The target was a helix-turn-helix domain-containing protein from Campylobacter. Its binding site lay mainly on a set of beta strands and a short connecting loop, with a helix alongside.

Target sequence: MNENYLETKDFLSEKYKKMTLSKEEFAEVLGVSSGTIDNLRRKGKIQSIEVSRYVLFSIEEIAKVVSGVKSLMRFNHTNY

Starting antibody Fv: VH: EVQLVQSGAEVKKPGESLKISCKGSGYTFTSYSIGWVRQMPGKGLEWMGLIAPASSYTEYSPSFQGQVTISADKSITTAYLQWSSLKASDTAMYYCARLPSLLDPEGLSWGQGTLVTVSS VL: DIVMTQTPLSSPVTLGQPASISCRSSQSLVLSNGATGLSWLQQRPGQPPRLLIYEVSNRASGVPDRFSGSGAGTDFTLKISRVEAEDVGVYYCMQDRDHPRTFGGGTKVEIK

Here is the predicted structure of the unmutated complex.
Amino acid sequence: MNENYLETKDFLSEKYKKMTLSKEEFAEVLGVSSGTIDNLRRKGKIQSIEVSRYVLFSIEEIAKVVSGVKSLMRFNHTNY
Amino acid sequence: EVQLVQSGAEVKKPGESLKISCKGSGYTFTSYSIGWVRQMPGKGLEWMGLIAPASSYTEYSPSFQGQVTISADKSITTAYLQWSSLKASDTAMYYCARLPSLLDPEGLSWGQGTLVTVSS
Amino acid sequence: DIVMTQTPLSSPVTLGQPASISCRSSQSLVLSNGATGLSWLQQRPGQPPRLLIYEVSNRASGVPDRFSGSGAGTDFTLKISRVEAEDVGVYYCMQDRDHPRTFGGGTKVEIK
């Protein structure tokens, strides 16, 4: 894992104080709607943990997506 | 038919280990989480935690974190609840429950219970 | 943790008369998909719990229509329109909105 991934992972872990985030929290991290998260799940772009009536996302998966968005993926072109 | 069949009643002494089981059948085991619930004699229901077997993800209620271990074996569609060192205060009825899913909000089903008695 | 407060503690009822059980949550039980994570359970003497009502007002399969649920947000009610002998037991509300799941304290329904 690269340095950007590790920094993002540490930041998220410190900010949220837990190892998994809700869909709403993940949407907040990316600056997108919860529906966008659902679309990414459906397309297999992000891995989720299905827990009864909700889904969670590991800090590791979020950090991977966030570090990929900054360097490889195009979710929001207005910043770069 | 959805069934959750739990292992039989246990009589144990303080300090002994114990692992009880909950075997699911009649449904796709990895599509639902399994929860564990304690009911002390004459008392209400207490949430202990769950496992999502597909990912092996577990959650524990704060009162039970570090006190028990929840696990599952997908190959035999079985969830487990275990103690490394039982206390007299662990005497209770223990239920497993198949929890609702995103696609099946009516999906809650209960095992028959396992009575655990811990006494000197 | 979401606290579930259930009243009354005991509900002695004349056979054939209605019973009403209240459940209040310390936080909203609305999930991100708009559904409300509130269930009602029945536990007959010596038996495991049984799902009666899911998502506030939907009867589970095989549950008689004398059972009904209502409410929104944080205030919920289970009603039994005409109590029968087989309805004796303890009733629990349960939330599955948040970790950890939590139960109400239970309401014992009995025939007087």

Every structure and binding outcome described here was computed rather than measured. Residues are numbered sequentially along each chain, not by an antibody scheme.

At the outset, the target's loop residues Ser52 and Arg53 lay between CDR-H3 and the light chain, while CDR-H2 met the strands. Each design was made from the best one so far, called the reference, beginning with the starting antibody.

The first design carried heavy-chain Tyr57Leu/Ser101Thr. Tyr57, in CDR-H2, had rested against target Thr20, Ile49, Val51 and Leu56, while Ser101, in CDR-H3, grazed the target loop. Scoring the pair suggested much poorer binding, and no reliable bound arrangement emerged. Losing the broad aromatic ring may have contributed, but the two effects could not be separated.

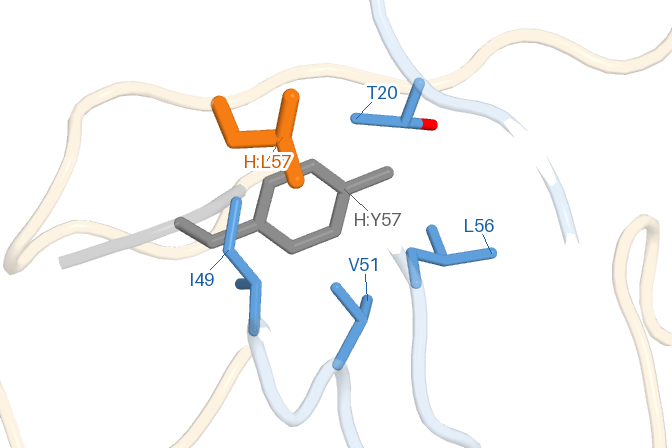
Heavy-chain Tyr57Leu is shown with the old side chain in gray, the new one in orange, and target Thr20, Ile49, Val51 and Leu56 in blue. In every panel, a dashed line is a polar contact in that particular model; only those that persist from model to model count as bonds in the text.

Heavy-chain Leu99Asn came with light-chain Glu55Gln. The CDR-H3 leucine had touched target Ser52, and the CDR-L2 glutamate had formed a salt bridge with target Arg53. When both mutations were introduced, the predicted verdict was severe impairment. The antibody could not be placed with confidence. Glutamine lacks glutamate's charge, so a lost ion pair was one plausible cause.

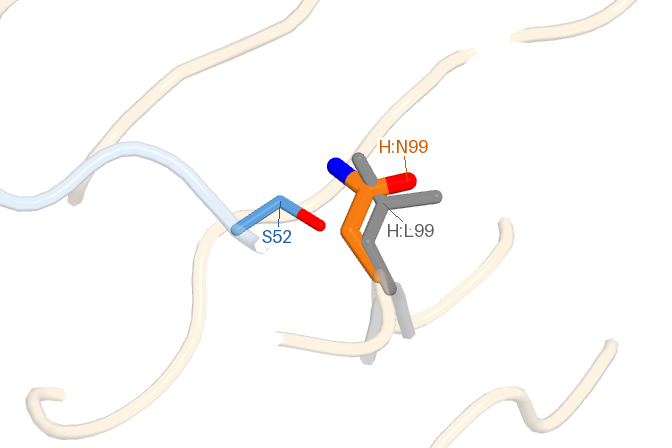
Heavy-chain Leu99Asn is overlaid on the earlier pose beside target Ser52.

Heavy-chain Leu102Asn was combined with light-chain Gly37Ala. The CDR-H3 leucine had leaned on target Arg53 and shared a backbone hydrogen bond with Ser52, while the CDR-L1 glycine only brushed Arg53. Built from the reference, this design was the stronger predicted binder and replaced it. Heavy-chain Asn102 kept the packing and hydrogen-bonded to both the backbone and side chain of target Arg53, while light-chain Asp96 gained a hydrogen bond to target Ser52. The alanine made no steady contact, so the polar amide seemed the likelier contributor, though it was not tested alone.

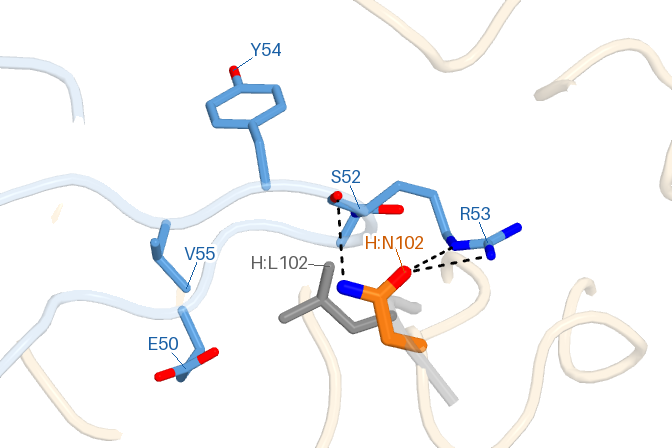
Heavy-chain Leu102Asn appears with target Glu50, Ser52, Arg53, Tyr54 and Val55.

Heavy-chain Ser101Thr and light-chain His99Arg changed two marginal contacts, the serine's with the target loop and the CDR-L3 histidine's with target Tyr54. With both, the modelled complex seemed about as tightly bound, and the reference stayed. The arginine hydrogen-bonded to target Thr20 and lay against Thr20, Tyr54 and Leu56. Its closeness to the positive target Lys18, or a cost from the threonine, may have offset those gains.

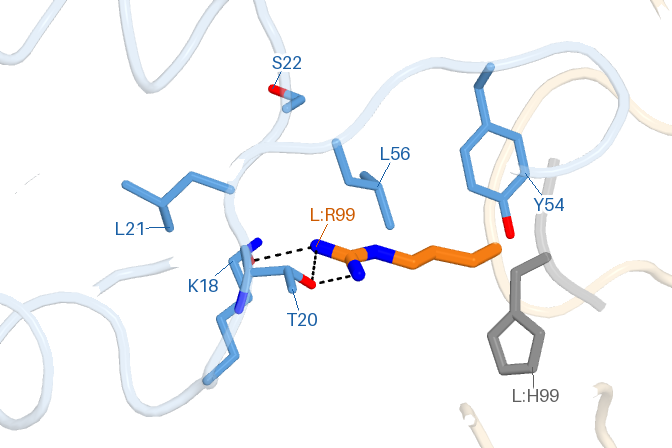
Light-chain His99Arg appears with target residues including Lys18, Thr20, Tyr54 and Leu56.

Heavy-chain Leu50Pro/Pro100Ser replaced a CDR-H2 leucine that touched target Val51 and a CDR-H3 proline that met Arg53 and hydrogen-bonded through its backbone to Ser52. Scoring suggested far poorer binding, with no dependable pose. Removing one proline and adding another may have altered the backbone shape that presented these contacts.

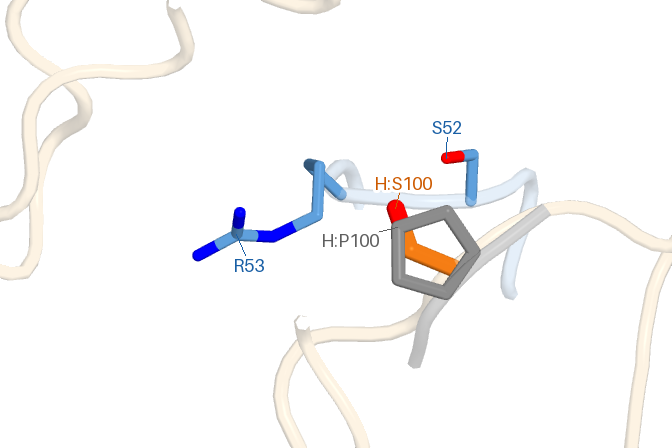
Heavy-chain Pro100Ser is shown beside target Ser52 and Arg53.

Heavy-chain Leu50Val shortened the side chain against target Val51, while light-chain Asp96Ile replaced a CDR-L3 residue that hydrogen-bonded to target Ser52 and touched Arg53. The computed verdict was a large impairment, and the binding geometry was uncertain. Isoleucine can neither accept a side-chain hydrogen bond nor complement a positive charge, which may have mattered here.

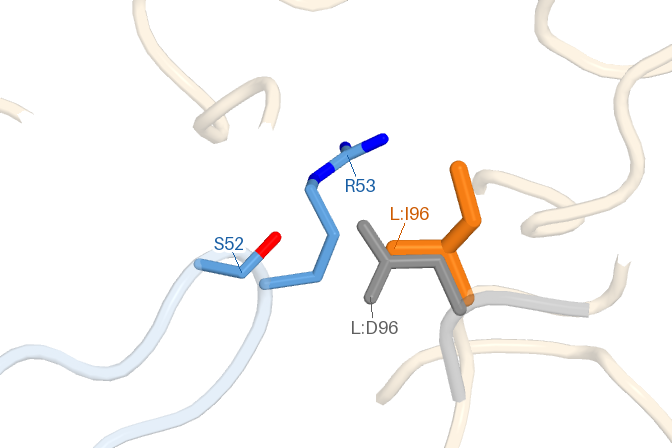
Light-chain Asp96Ile is overlaid on the earlier pose near target Ser52 and Arg53.

Light-chain His99Phe/Arg101Ile changed CDR-L3 twice. The histidine had skimmed target Tyr54, whereas the arginine had packed against it and hydrogen-bonded to both it and the Val51 backbone. This design was predicted to be weaker than the reference. Phenylalanine settled against target Val51 and Tyr54, but isoleucine found no lasting contact. Hydrogen bonds from heavy-chain Glu59 to target Tyr54 and heavy-chain Asn102 to the target Arg53 side chain also disappeared. These losses perhaps outweighed the added packing and a salt bridge gained between light-chain Asp96 and target Arg53.

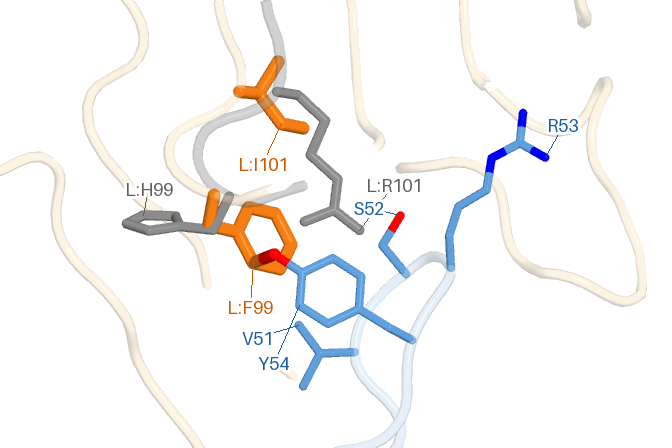
Light-chain His99Phe/Arg101Ile appears with target Val51, Ser52, Arg53 and Tyr54.

Light-chain His99Arg/Arg101Ile replaced the same two neighbors of target Tyr54. With this pair, the modelled complex seemed more tightly bound, and the design became the reference. Light-chain Arg99 hydrogen-bonded to the backbone and side chain of target Thr20 and packed against Tyr54 and Leu56, despite nearby Lys18. The isoleucine hardly touched the target, and heavy-chain Pro100 lost its loop contacts. Only light-chain position 99 differed from the preceding design, so arginine was favored over phenylalanine there, probably because it combined packing with hydrogen bonding.

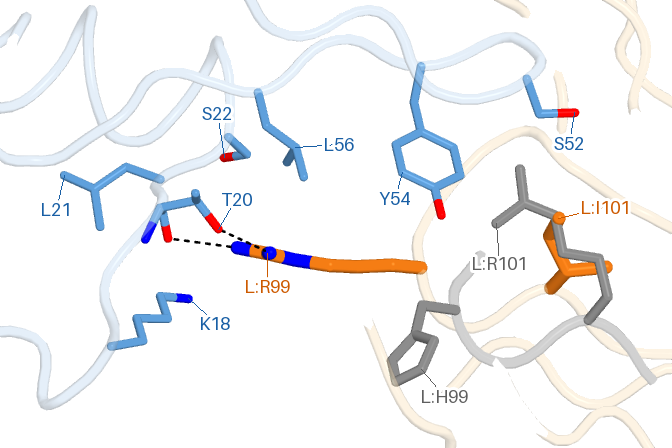
Light-chain His99Arg/Arg101Ile appears with target residues including Lys18, Thr20, Ser52, Tyr54 and Leu56.

Heavy-chain Ser55Arg/Ser101Thr enlarged two peripheral serines, one in CDR-H2 near target Ile49 and the other by the target loop. Scoring suggested much poorer binding. The arginine hydrogen-bonded to the target Ser48 backbone, and other bonds formed elsewhere. However, heavy-chain Glu59, heavy-chain Asn102 and light-chain Ser32 lost hydrogen bonds to target Tyr54, Arg53 and Lys23, respectively, apparently an unfavorable exchange.

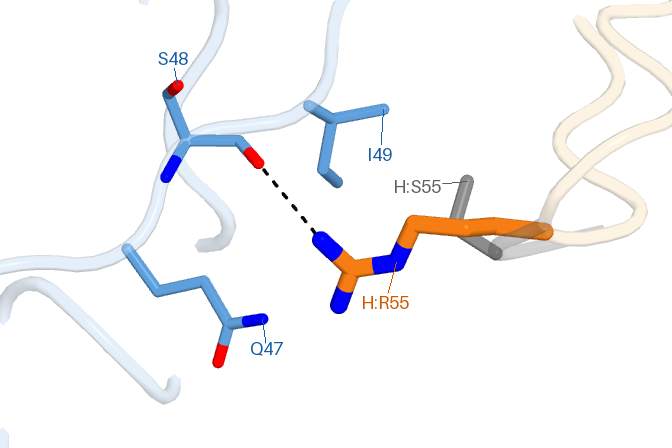
Heavy-chain Ser55Arg is shown with target Gln47, Ser48 and Ile49.

Heavy-chain Tyr57Leu returned alongside light-chain Leu31Ile. The tyrosine had spanned the target strands, and the CDR-L1 leucine had touched target Arg53. The predicted verdict was essentially no change, so the reference was retained. The isoleucine still met Arg53, while heavy-chain Leu57 reached only target Ile49. A new salt bridge from light-chain Arg99 to target Glu25 may have compensated. The aromatic ring therefore seemed dispensable in this setting.

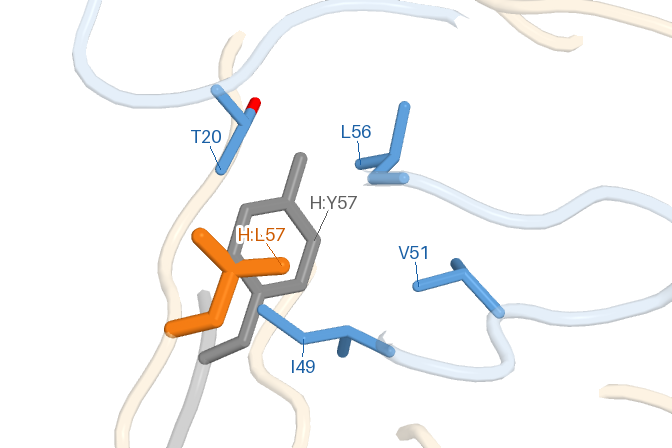
Heavy-chain Tyr57Leu appears with target Thr20, Ile49, Val51 and Leu56.

Light-chain Glu55Tyr/Asp98Leu removed two acids, the first paired with target Arg53 and the second just reaching target Tyr54. Against the reference, this design was by far the weaker predicted binder and had no trustworthy pose. As with glutamine earlier, the loss of negative charge beside Arg53 was a possible explanation.

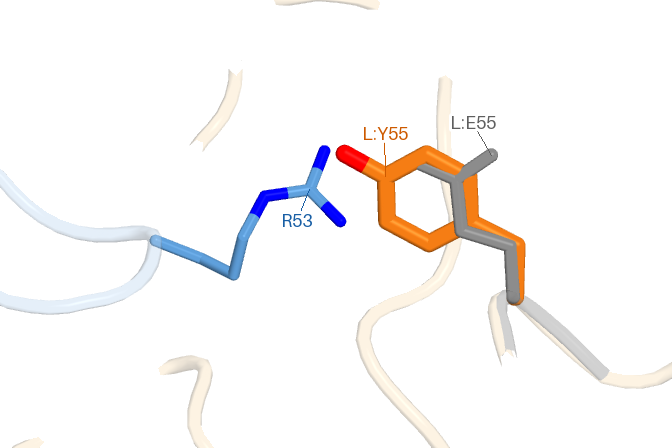
Light-chain Glu55Tyr is overlaid on the earlier pose beside target Arg53.

Heavy-chain Tyr57Trp/Asn102Tyr enlarged both the residue covering the target strands and the one hydrogen-bonding to target Arg53. With these mutations, the modelled complex seemed far more loosely bound, and its arrangement was unresolved. The bigger rings may have crowded the interface, or the amide's hydrogen bonds may have been missed.

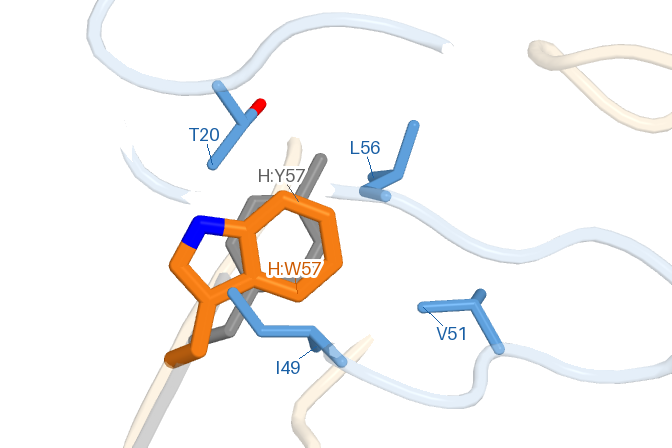
Heavy-chain Tyr57Trp is overlaid on the earlier pose with target Thr20, Ile49, Val51 and Leu56.

Heavy-chain Ser101Gln and light-chain Ile101Tyr replaced residues that each lightly brushed target Ser52 and a neighbor. Scoring pointed to much poorer binding. The tyrosine pressed against Ser52, while the glutamine scarcely touched it. Light-chain Asp96 exchanged its hydrogen bond to target Ser52 for a salt bridge with Arg53, and light-chain Ser32 and Ala37 lost contacts. Extra bulk may have disturbed the seating of the target loop.

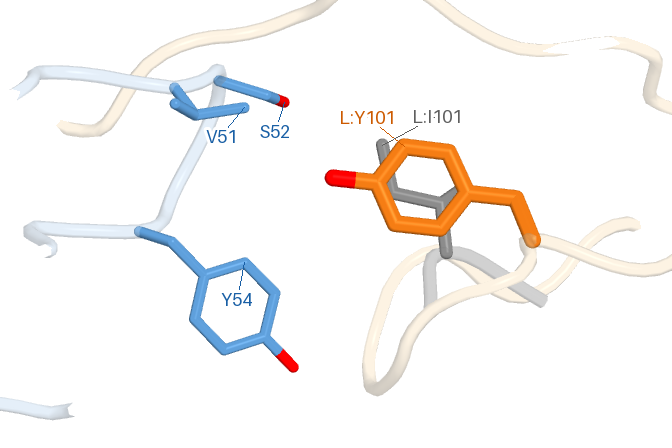
Light-chain Ile101Tyr is shown with target Val51, Ser52 and Tyr54.

Heavy-chain Leu50Pro/Leu103Ser changed the leucine against target Val51 and a CDR-H3 leucine with no consistent target contact. The computed verdict was improvement, making this design the reference. Proline still touched Val51, serine remained uninvolved, and heavy-chain Tyr57 gained a hydrogen bond to target Thr20. The mutated residues' own contacts did not explain the gain. The result did suggest that the earlier heavy-chain Leu50Pro/Pro100Ser had suffered from its serine or its different background.

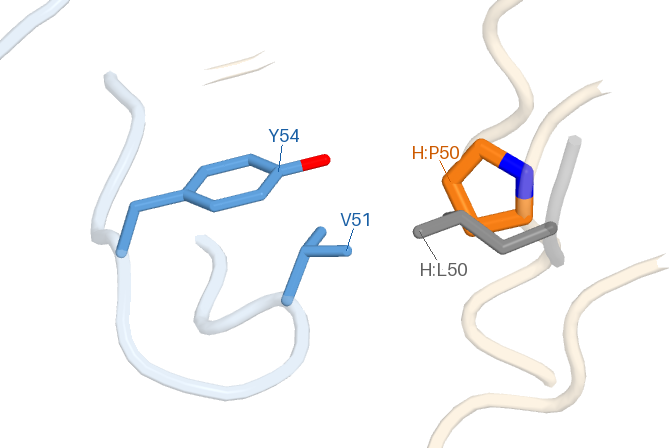
Heavy-chain Leu50Pro appears beside target Val51 and Tyr54.

Heavy-chain Pro105Glu was paired with light-chain Arg99Leu. The CDR-H3 proline had grazed target Arg53, while the arginine had hydrogen-bonded to target Thr20 and lain across Tyr54 and Leu56. This design was predicted to bind much more weakly than the reference. Glutamate stayed marginal, and leucine touched target Val51 and Tyr54 without bonding to Thr20. Heavy-chain Tyr57 and Glu59 lost their hydrogen bonds, and light-chain Arg97 its salt bridge to target Glu24. As with phenylalanine, nonpolar packing seemed a poor substitute for arginine's polar reach.

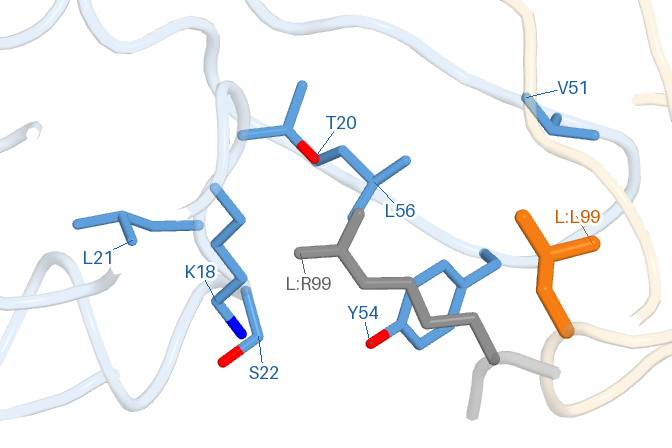
Light-chain Arg99Leu appears with target residues including Thr20, Val51, Tyr54 and Leu56.

Heavy-chain Tyr57Ser and light-chain Glu55Asp shortened the residue covering the target strands and the salt-bridge partner of target Arg53. With both, the modelled complex seemed far more loosely bound. The antibody shifted, bringing the serine to target Asn79 and Tyr80 and the aspartate to target Arg74. Trimming two anchors together probably left too little to hold the original pose.

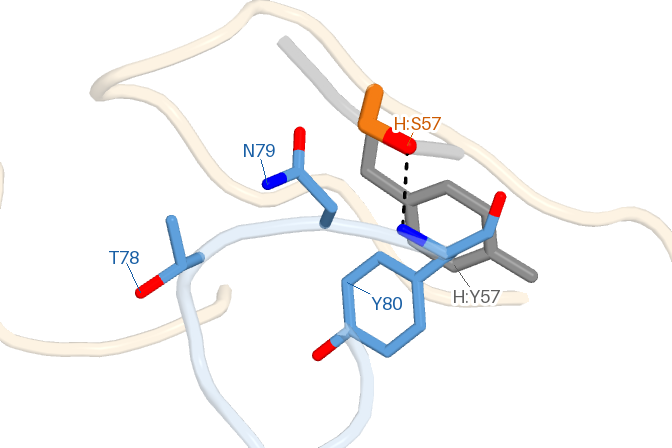
Heavy-chain Tyr57Ser is shown with the old binder laid onto the new pose, near target Thr78, Asn79 and Tyr80.

Heavy-chain Ser101Trp came with light-chain Ser32Ala. The first serine had skirted the target loop, and the second, in CDR-L1, had hydrogen-bonded to target Lys23. Scoring suggested far poorer binding, and no convincing complex emerged. Tryptophan's bulk, the missing hydroxyl near Lys23, or both could have been responsible.

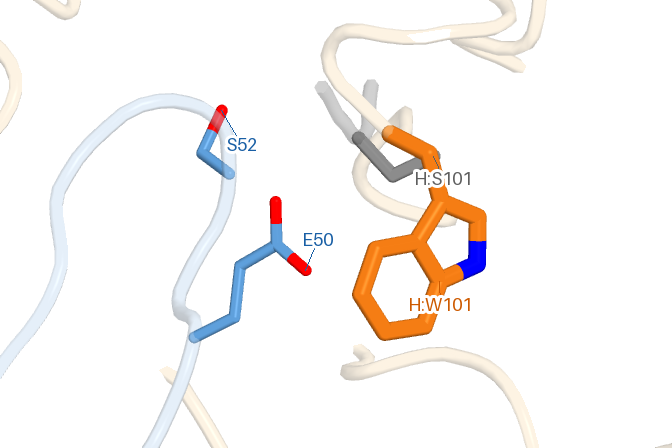
Heavy-chain Ser101Trp is overlaid on the earlier pose near target Glu50 and Ser52.

The best design overall carried heavy-chain Leu50Pro/Leu102Asn/Leu103Ser and light-chain Gly37Ala/His99Arg/Arg101Ile. It was predicted to bind far better than the starting antibody, with a confidently modelled interface.

Final sequence: VH: EVQLVQSGAEVKKPGESLKISCKGSGYTFTSYSIGWVRQMPGKGLEWMGPIAPASSYTEYSPSFQGQVTISADKSITTAYLQWSSLKASDTAMYYCARLPSNSDPEGLSWGQGTLVTVSS VL: DIVMTQTPLSSPVTLGQPASISCRSSQSLVLSNGATALSWLQQRPGQPPRLLIYEVSNRASGVPDRFSGSGAGTDFTLKISRVEAEDVGVYYCMQDRDRPITFGGGTKVEIK

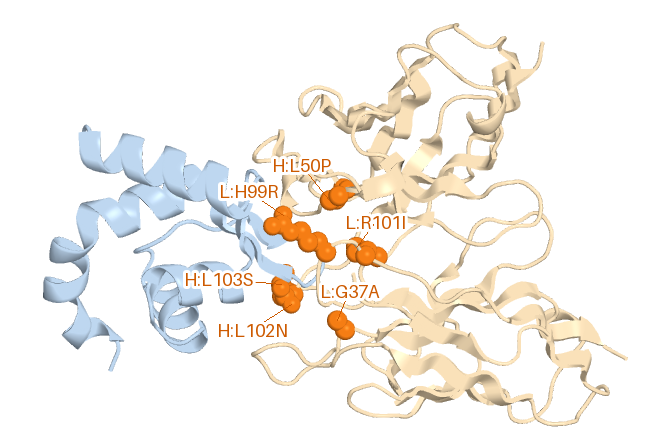
The whole final complex shows the target in pale blue, the binder in pale orange, and side chains that differ from the start as orange spheres.

For this target, the predictions favored a snug, largely polar pocket around its Ser52 and Arg53. That meant an acid at light-chain Glu55, a hydrogen-bond acceptor at light-chain Asp96 and an amide at heavy-chain Asn102, lined by nonpolar heavy-chain Leu99 and light-chain Leu31 and Ala37. On the strands, they favored a long hydrogen-bond donor, light-chain Arg99, reaching target Thr20. Heavy-chain Tyr57 and Pro50 covered the hydrophobic patch around target Val51, although leucine could replace the tyrosine in one setting. Heavy-chain Glu59 bonded to target Tyr54, while light-chain Ser32 and Arg97 engaged the target helix at Lys23 and Glu24.

The predictions disfavored designs that removed the acids around target Arg53, put a nonpolar residue at light-chain position 99, or added large side chains at heavy-chain positions 101 and 102. Because mutations came in pairs, these preferences applied most securely to the combinations tried, in which a new contact often came at the expense of existing hydrogen bonds.